# Side-chain preferences of an antibody Fv against GH24670

The surface that this antibody Fv covers on GH24670, a protein from Drosophilinae, is formed by two helical stretches rich in glutamate and hydrophobic residues, the loop between them, and a neighbouring region of strand and lysine-bearing loop. All structures and binding effects described here are model predictions, and experiments might show otherwise.

Target sequence: MSRYAYSDLILEAFIEFQRSMTMDEIVEYVAEMSDSSACEVRLQVDNTLTAAWLHGFVERDNDLYSLAQKVKRLPSDSNLAYR

Starting design: VH: EVQLVESGGGLIQPGGSLRLSCAASGLTKKFYNMSWVRQAPGKGLEWVSVIFPFDDTSYADSVKGRFTISRDNSKNTLYLQMNSLRAEDTAVYYCARNRRDDVSWGQGTLVTVSS VL: DIQMTQSPSSLSASVGDRVTITCQASQDIRSWLNWYQQKPGKAPKLLIYDADDLHTGVPSRFSGSGSGTDFTFTISSLQPEDIATYYCQQLYNNPWTFGQGTRLEIK

Backbone model:
Amino acid sequence: MSRYAYSDLILEAFIEFQRSMTMDEIVEYVAEMSDSSACEVRLQVDNTLTAAWLHGFVERDNDLYSLAQKVKRLPSDSNLAYR
Amino acid sequence: EVQLVESGGGLIQPGGSLRLSCAASGLTKKFYNMSWVRQAPGKGLEWVSVIFPFDDTSYADSVKGRFTISRDNSKNTLYLQMNSLRAEDTAVYYCARNRRDDVSWGQGTLVTVSS
Amino acid sequence: DIQMTQSPSSLSASVGDRVTITCQASQDIRSWLNWYQQKPGKAPKLLIYDADDLHTGVPSRFSGSGSGTDFTFTISSLQPEDIATYYCQQLYNNPWTFGQGTRLEIK
């Protein structure tokens, strides 16, 4: 399981929404774009957002997420491998 | 390349209604935001409304309750329903598609609200 | 609402001059600011996004800088085709307000 699953789709959501988003909105975007259910993707999206927040790539204010200033990429695992 | 074409502008009396359309082509993403921006003759740009992915909407205070933004996904068309028009609504109306790294604009459609 | 104040309102300069336009936000907007050029009778054109990123195809004489509340737009060497009105716009929070514009003319 990738530590940064769905990072490209999450970044795409930030780019296309052009505003801060709730976890539910990001999960729904990722689910729709990956032809999955919200239930199937939520844990991995949450883990990726939490890691991005802890490392300063994403800001979190209450329940709203946004890209940190000048961030152009999120951490990713292009081959879904970790370790 | 994204292309946006507005239509539906014209001359209308105060209190009247108009519906503007914006036909979009060249969109490559399934979800995107779209906006209306207006410019009164000789004046600056004024943001009017936006529709976000999943159809959440926002409006400028000057048009809340009178204007409604909507979208028909089957036609790739954005709408602005304008009711209770006032003289101060006279402007060229642009549709725009906003991304963090790009903004596409239509060429505008003129709405004149006059007796 | 976030207010955007541009300075100056109008400006006259010679070909080859360095031109500077400023934009001040009423609160911190991070770097979420665009600069547009609008020529008479035309739709606006995006020049700079995210405060300092040059949009594809825009000449390198255009630049932007700043973050927080104070932003600067610069034309390093003014060209005749740069006659236009320039706008800043914040995209940090709705409504996505514009500055009042700066009309640029050639002496």

Numbering is sequential along each chain and follows no antibody scheme. Binder residues are labelled heavy or light, and unlabelled residues belong to the target.

At the start, heavy K29, K30, R97 and R99 pair with target glutamates E12, E32 and E16. Heavy F31, F52, P53 and F54 cover the target around F17, Y29 and M33, while light D50, D52 and D53 face target K70 and K72. Each variant is made from the current lead, initially the starting design, and compared with it.

## Heavy F54->V

Heavy F54->V, in CDR-H2, is predicted to be tolerated, and the current lead stays. The phenylalanine rests against F17, E28 and Y29, whereas valine only grazes R19 and E25. Heavy F31 picks up contact with F17, which may compensate for the missing ring.

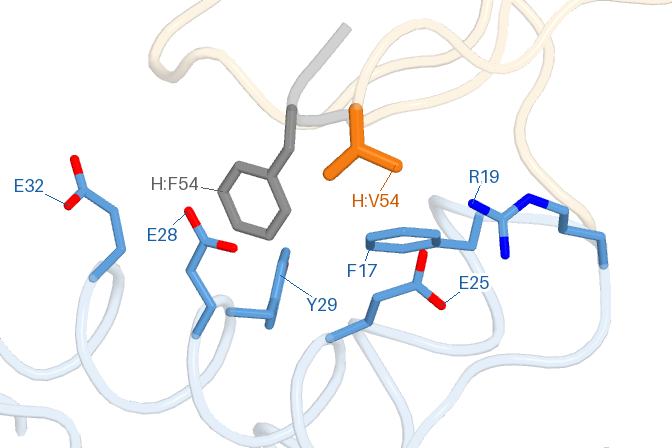
Heavy F54->V, with the old side chain gray, the new one orange, and target residues including F17, E28 and Y29 blue. Dashes in these pictures mark polar contacts in a single prediction; the description keeps to bonds found in a majority of the models.

## Light R30->W

Light R30->W, in CDR-L1, is predicted to diminish binding and is dropped. A salt bridge to E59 gives way to tryptophan contact with K70. The Fv also moves, and heavy K29 and K30 exchange target E12 and E32 for D35 and E28, suggesting that the original charge pair helps to position it.

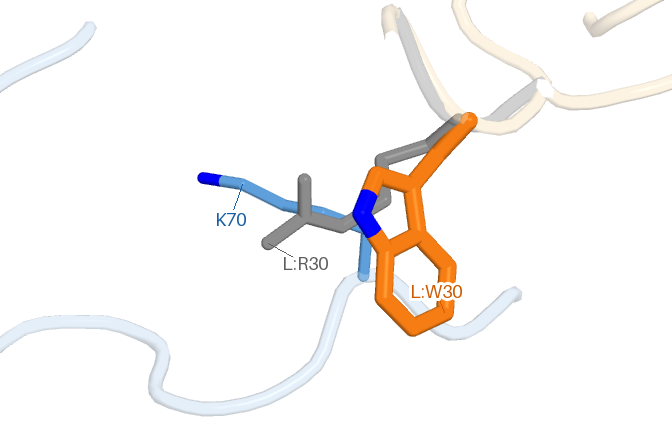
Light R30->W beside target K70, with the old binder superposed on the new pose.

## Heavy F52->P

Heavy F52->P, in CDR-H2, gives a large predicted loss. Phenylalanine lies against F17 and R19, but proline finds no lasting partner. The binder is displaced, and heavy R100 loses its hydrogen bond to I15 and contact with L67. Both the absent ring and proline's backbone constraint could contribute.

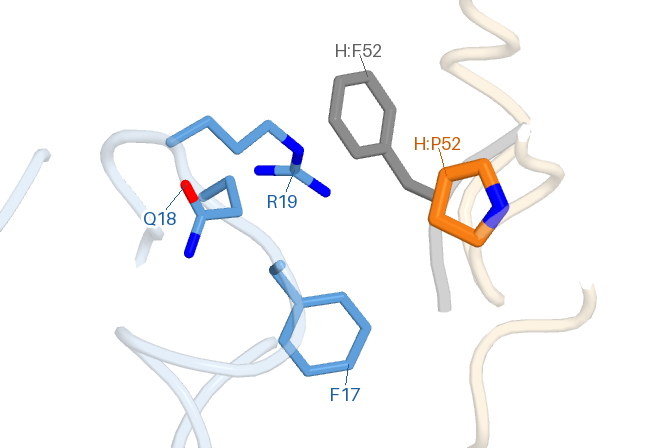
Heavy F52->P with target F17, Q18 and R19.

## Light Y49->L

The framework substitution light Y49->L is predicted to be severely damaging. The tyrosine makes only marginal contact with K72, yet the variant cannot be placed reliably on the target. Direct contacts do not explain this, although the ring may support the adjacent acidic CDR-L2.

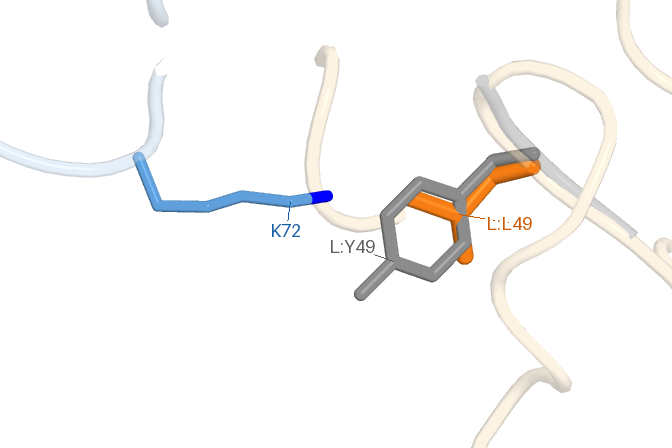
Light Y49->L near target K72, with the variant superposed on the earlier design's pose.

## Light L91->R

With light L91->R in CDR-L3, the Fv is expected to be a weaker binder. Leucine scarcely reaches Q18, while arginine forms a salt bridge with E16. The Fv settles differently, however, and heavy K29 and K30 lose their bridges to target E12 and E32. The new pair apparently fails to repay that disruption.

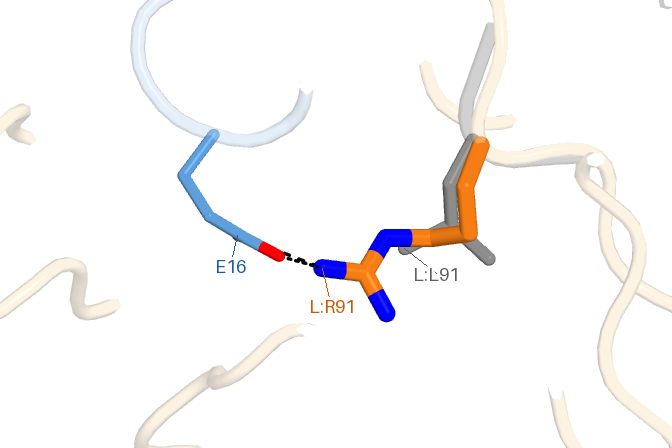
Light L91->R and target E16, with the old binder overlaid on the new pose.

## Heavy N33->A and heavy R100->P

Combining heavy N33->A in CDR-H1 with heavy R100->P in CDR-H3 is predicted to diminish binding sharply. Alanine gives up a hydrogen bond to the E16 backbone. Proline touches I15 and Q18 but loses the arginine's L67 contact and backbone hydrogen bonds. Its lack of an amide hydrogen is a plausible cause, though this variant cannot separate the substitutions.

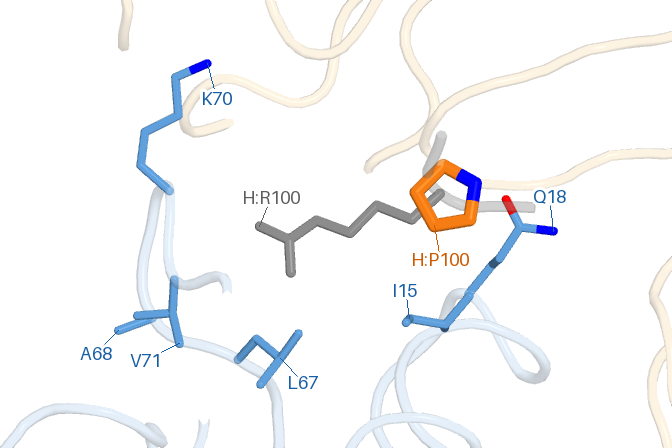
Heavy R100->P among target residues including I15, Q18 and L67.

## Heavy Y32->W and heavy F52->L

Heavy Y32->W together with heavy F52->L brings a predicted loss. Either aromatic residue at heavy position 32, in CDR-H1, merely brushes E16. Leucine keeps the R19 contact but no longer reaches F17, and heavy R99 loses its packing against E16. Either substitution could be responsible.

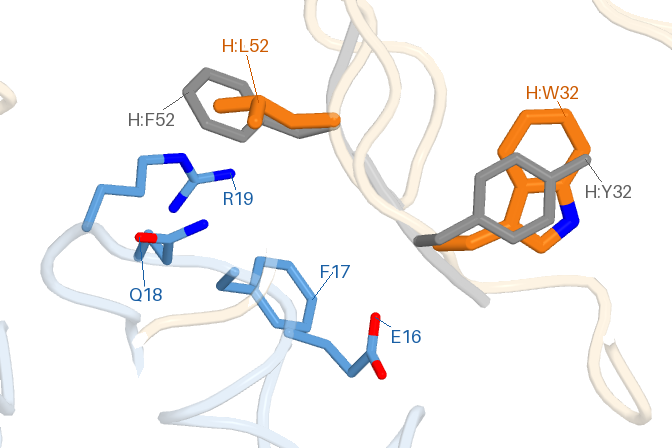
Heavy Y32->W and heavy F52->L with target E16, F17, Q18 and R19.

## Light D52->G

Light D52->G, in CDR-L2, is predicted to be damaging. Removing the carboxylate abolishes a salt bridge to K70, and light D50 loses its own bridge to that lysine too. The aspartates appear to hold K70 cooperatively.

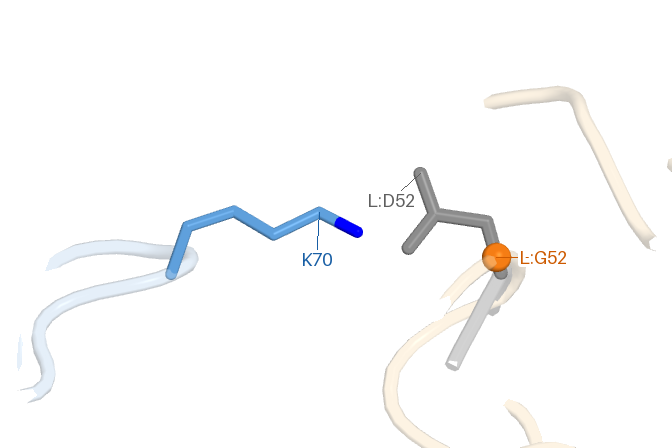
Light D52->G beside target K70.

## Heavy F52->I and heavy N98->E

The variant carrying heavy F52->I and heavy N98->E is expected to be a much weaker binder. No dependable bound arrangement emerges, so its contacts are unknown. Isoleucine removes the ring that meets F17 and R19, while glutamate puts a negative charge in CDR-H3 near E16, and either could be unfavorable.

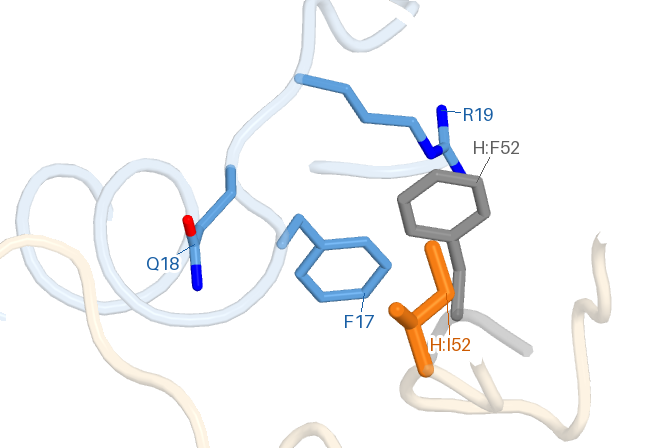
Heavy F52->I with target F17, Q18 and R19.

## Heavy R100->M

Heavy R100->M is predicted to boost binding, and this variant replaces the starting design as the current lead. Methionine preserves the backbone hydrogen bond with I15 and the packing against I15 and L67, and now lies against Q18 in place of hydrogen bonding to it. A flexible, uncharged side chain probably suits this hydrophobic patch better than arginine does.

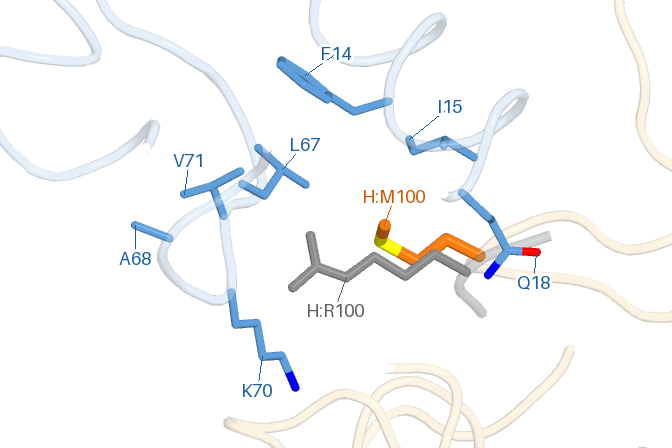
Heavy R100->M among target residues including F14, I15, Q18 and L67.

## Light D52->E

A large predicted loss follows from light D52->E. Glutamate retains the K70 salt bridge and adds packing against that lysine, while heavy M100 loses contact with Q18. These small changes do not account for the size of the effect, but charge alone is seemingly insufficient here.

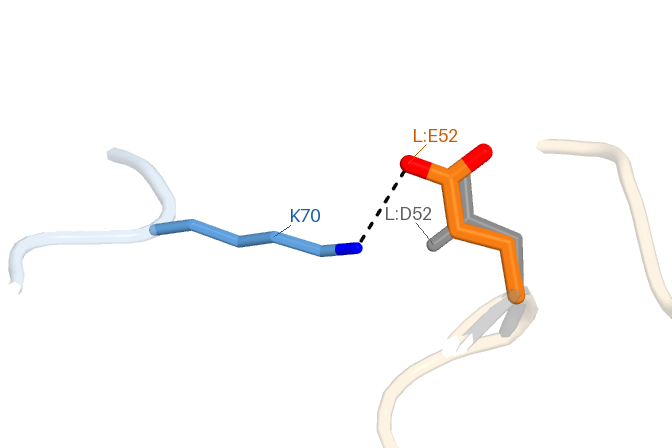
Light D52->E and target K70, with the old binder superposed on the new pose.

## Heavy N98->F

Heavy N98->F is predicted to be strongly damaging. Asparagine sits at the fringe of E16 and Q18, and phenylalanine only skims Q18. Elsewhere, heavy M100 loses its Q18 contact and light D50 its backbone hydrogen bond to K70. The large nonpolar ring may disturb CDR-H3 while adding little of its own.

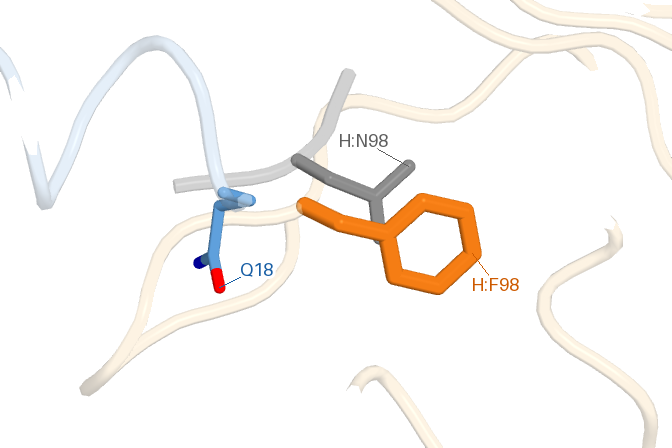
Heavy N98->F beside target Q18.

## Heavy F52->L and heavy D56->N

Pairing heavy F52->L with heavy D56->N is predicted to diminish binding greatly. In the current lead, both CDR-H2 residues engage R19, the ring through packing and the aspartate also through a salt bridge. Neither replacement holds that arginine, and the Fv changes position, which suggests that R19 is an anchor for this loop.

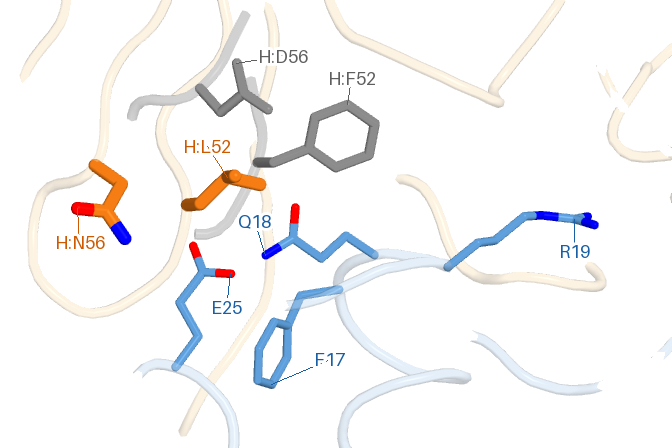
Heavy F52->L and heavy D56->N with target F17, Q18, R19 and E25.

## Heavy N33->A

On its own, heavy N33->A is predicted to be advantageous, and it joins heavy M100 in the current lead. Hydrogen bonds to the E16 and F17 backbone are exchanged for close contact with Q18. Heavy F52 also gains Q18, and heavy K29 settles against E12 and E16, so the smaller residue may allow a closer fit. This points to heavy R100->P as the likelier cause of the earlier paired loss, although the backgrounds differ.

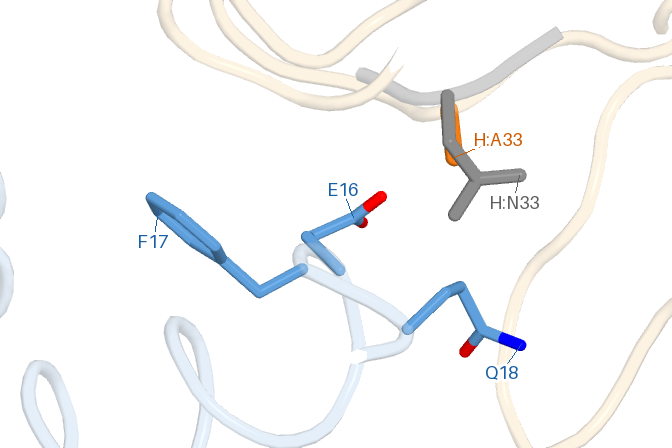
Heavy N33->A with target E16, F17 and Q18.

## Heavy F52->L and heavy D56->S

Heavy F52->L with heavy D56->S yields a predicted loss and is not kept. Leucine stays against R19 but gives up Q18, and serine cannot replace the salt bridge to R19. Heavy A33 also parts from Q18. A looser hold on this target loop is a likely explanation, with each substitution's share unresolved.

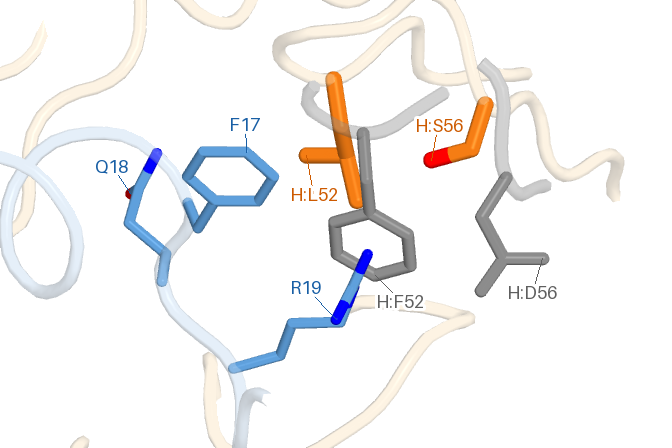
Heavy F52->L and heavy D56->S with target F17, Q18 and R19.

## Heavy F52->Y and light W32->R

The variant combining heavy F52->Y and light W32->R is expected to be a stronger binder and becomes the current lead. Tyrosine maintains the ring's contacts with Q18 and R19. In CDR-L1, tryptophan's faint contacts with S66, L67 and Q69 give way to an equally faint one between arginine and Q18. The contacts offer no clear explanation, and neither substitution can be credited alone.

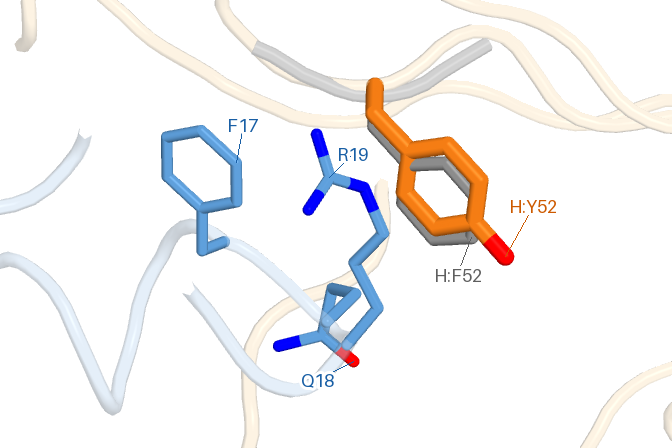
Heavy F52->Y with target F17, Q18 and R19.

## Heavy N98->H and light S31->T

Together, heavy N98->H and light S31->T are predicted to be neutral, leaving the current lead in place. Histidine meets Q18, as asparagine now does. Threonine, in CDR-L1, keeps the K70 contact and trades packing against Q69 for a backbone hydrogen bond. Both replacements remain polar and keep the same partners, which may explain why little changes.

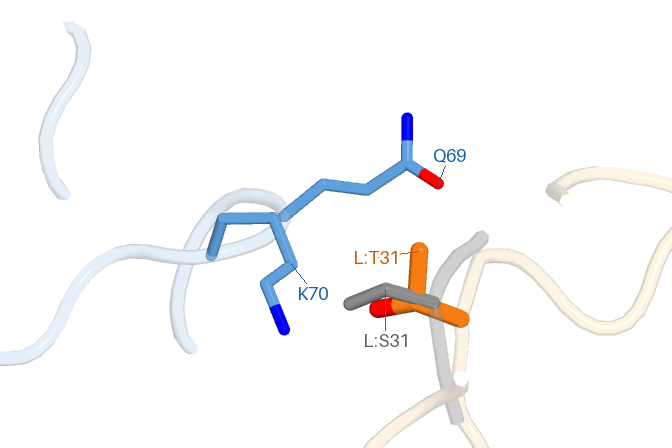
Light S31->T with target Q69 and K70.

## Heavy R99->M

Heavy R99->M, in CDR-H3, produces a large predicted loss and is discarded. Arginine lies along I15 and E16 and forms a salt bridge with the latter, whereas methionine hardly engages either. Heavy R97 loses its E16 bridge as well. Unlike its neighbour at heavy position 100, this arginine has an acidic partner, which probably explains their opposite responses to methionine.

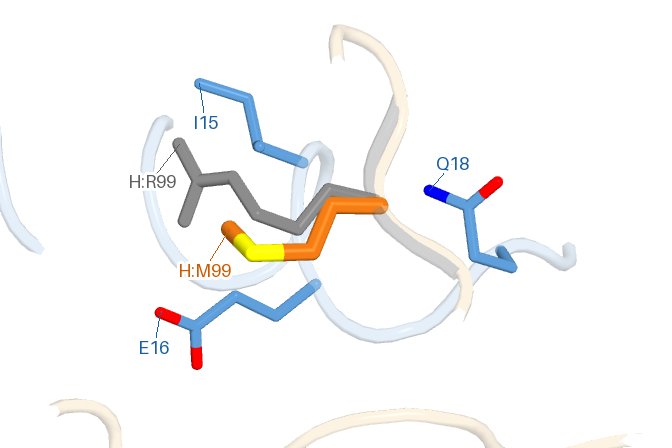
Heavy R99->M with target I15, E16 and Q18.

## The resulting design and the target's preferences

The best design overall carries heavy N33->A, heavy F52->Y, heavy R100->M and light W32->R. Its interface is modelled with confidence, and it represents a large predicted gain over the start.

Final design: VH: EVQLVESGGGLIQPGGSLRLSCAASGLTKKFYAMSWVRQAPGKGLEWVSVIYPFDDTSYADSVKGRFTISRDNSKNTLYLQMNSLRAEDTAVYYCARNRMDDVSWGQGTLVTVSS VL: DIQMTQSPSSLSASVGDRVTITCQASQDIRSRLNWYQQKPGKAPKLLIYDADDLHTGVPSRFSGSGSGTDFTFTISSLQPEDIATYYCQQLYNNPWTFGQGTRLEIK

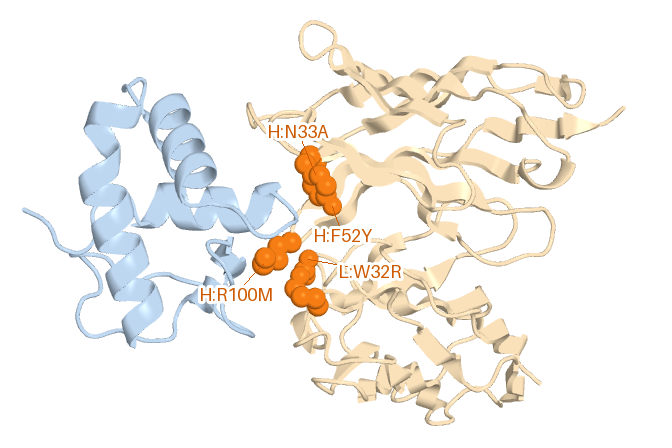
The final complex, with the target pale blue, the binder pale orange, and side chains that differ from the start as orange spheres.

The predictions favor a binder that matches the target's charges locally. Heavy R97 and R99 face target E16, heavy K29 and K30 face target E12 and E32, and light R30 faces E59. Acidic residues suit the basic sites, with heavy D56 at R19 and light D50, D52 and D53 around target K70 and K72. At light position 52, aspartate is preferred to both glycine and glutamate.

Between these charge pairs, the predictions favor methionine at heavy position 100 against I15 and L67, a small alanine at heavy position 33 beside Q18, and an aromatic ring at heavy position 52 against Q18 and R19, although that last preference rests mostly on paired substitutions. Heavy F31, P53 and F54 cover the target's hydrophobic helical surface, with valine tolerated at heavy position 54. Heavy position 98 appears to suit asparagine or histidine.

The changes to avoid, on these predictions, are removing the charge of heavy R99 or light R30, placing proline at heavy position 52 and probably 100, introducing phenylalanine at heavy position 98, and replacing framework light Y49 with leucine. An added salt bridge, as with light R91, is also disfavored when it comes at the expense of existing ones.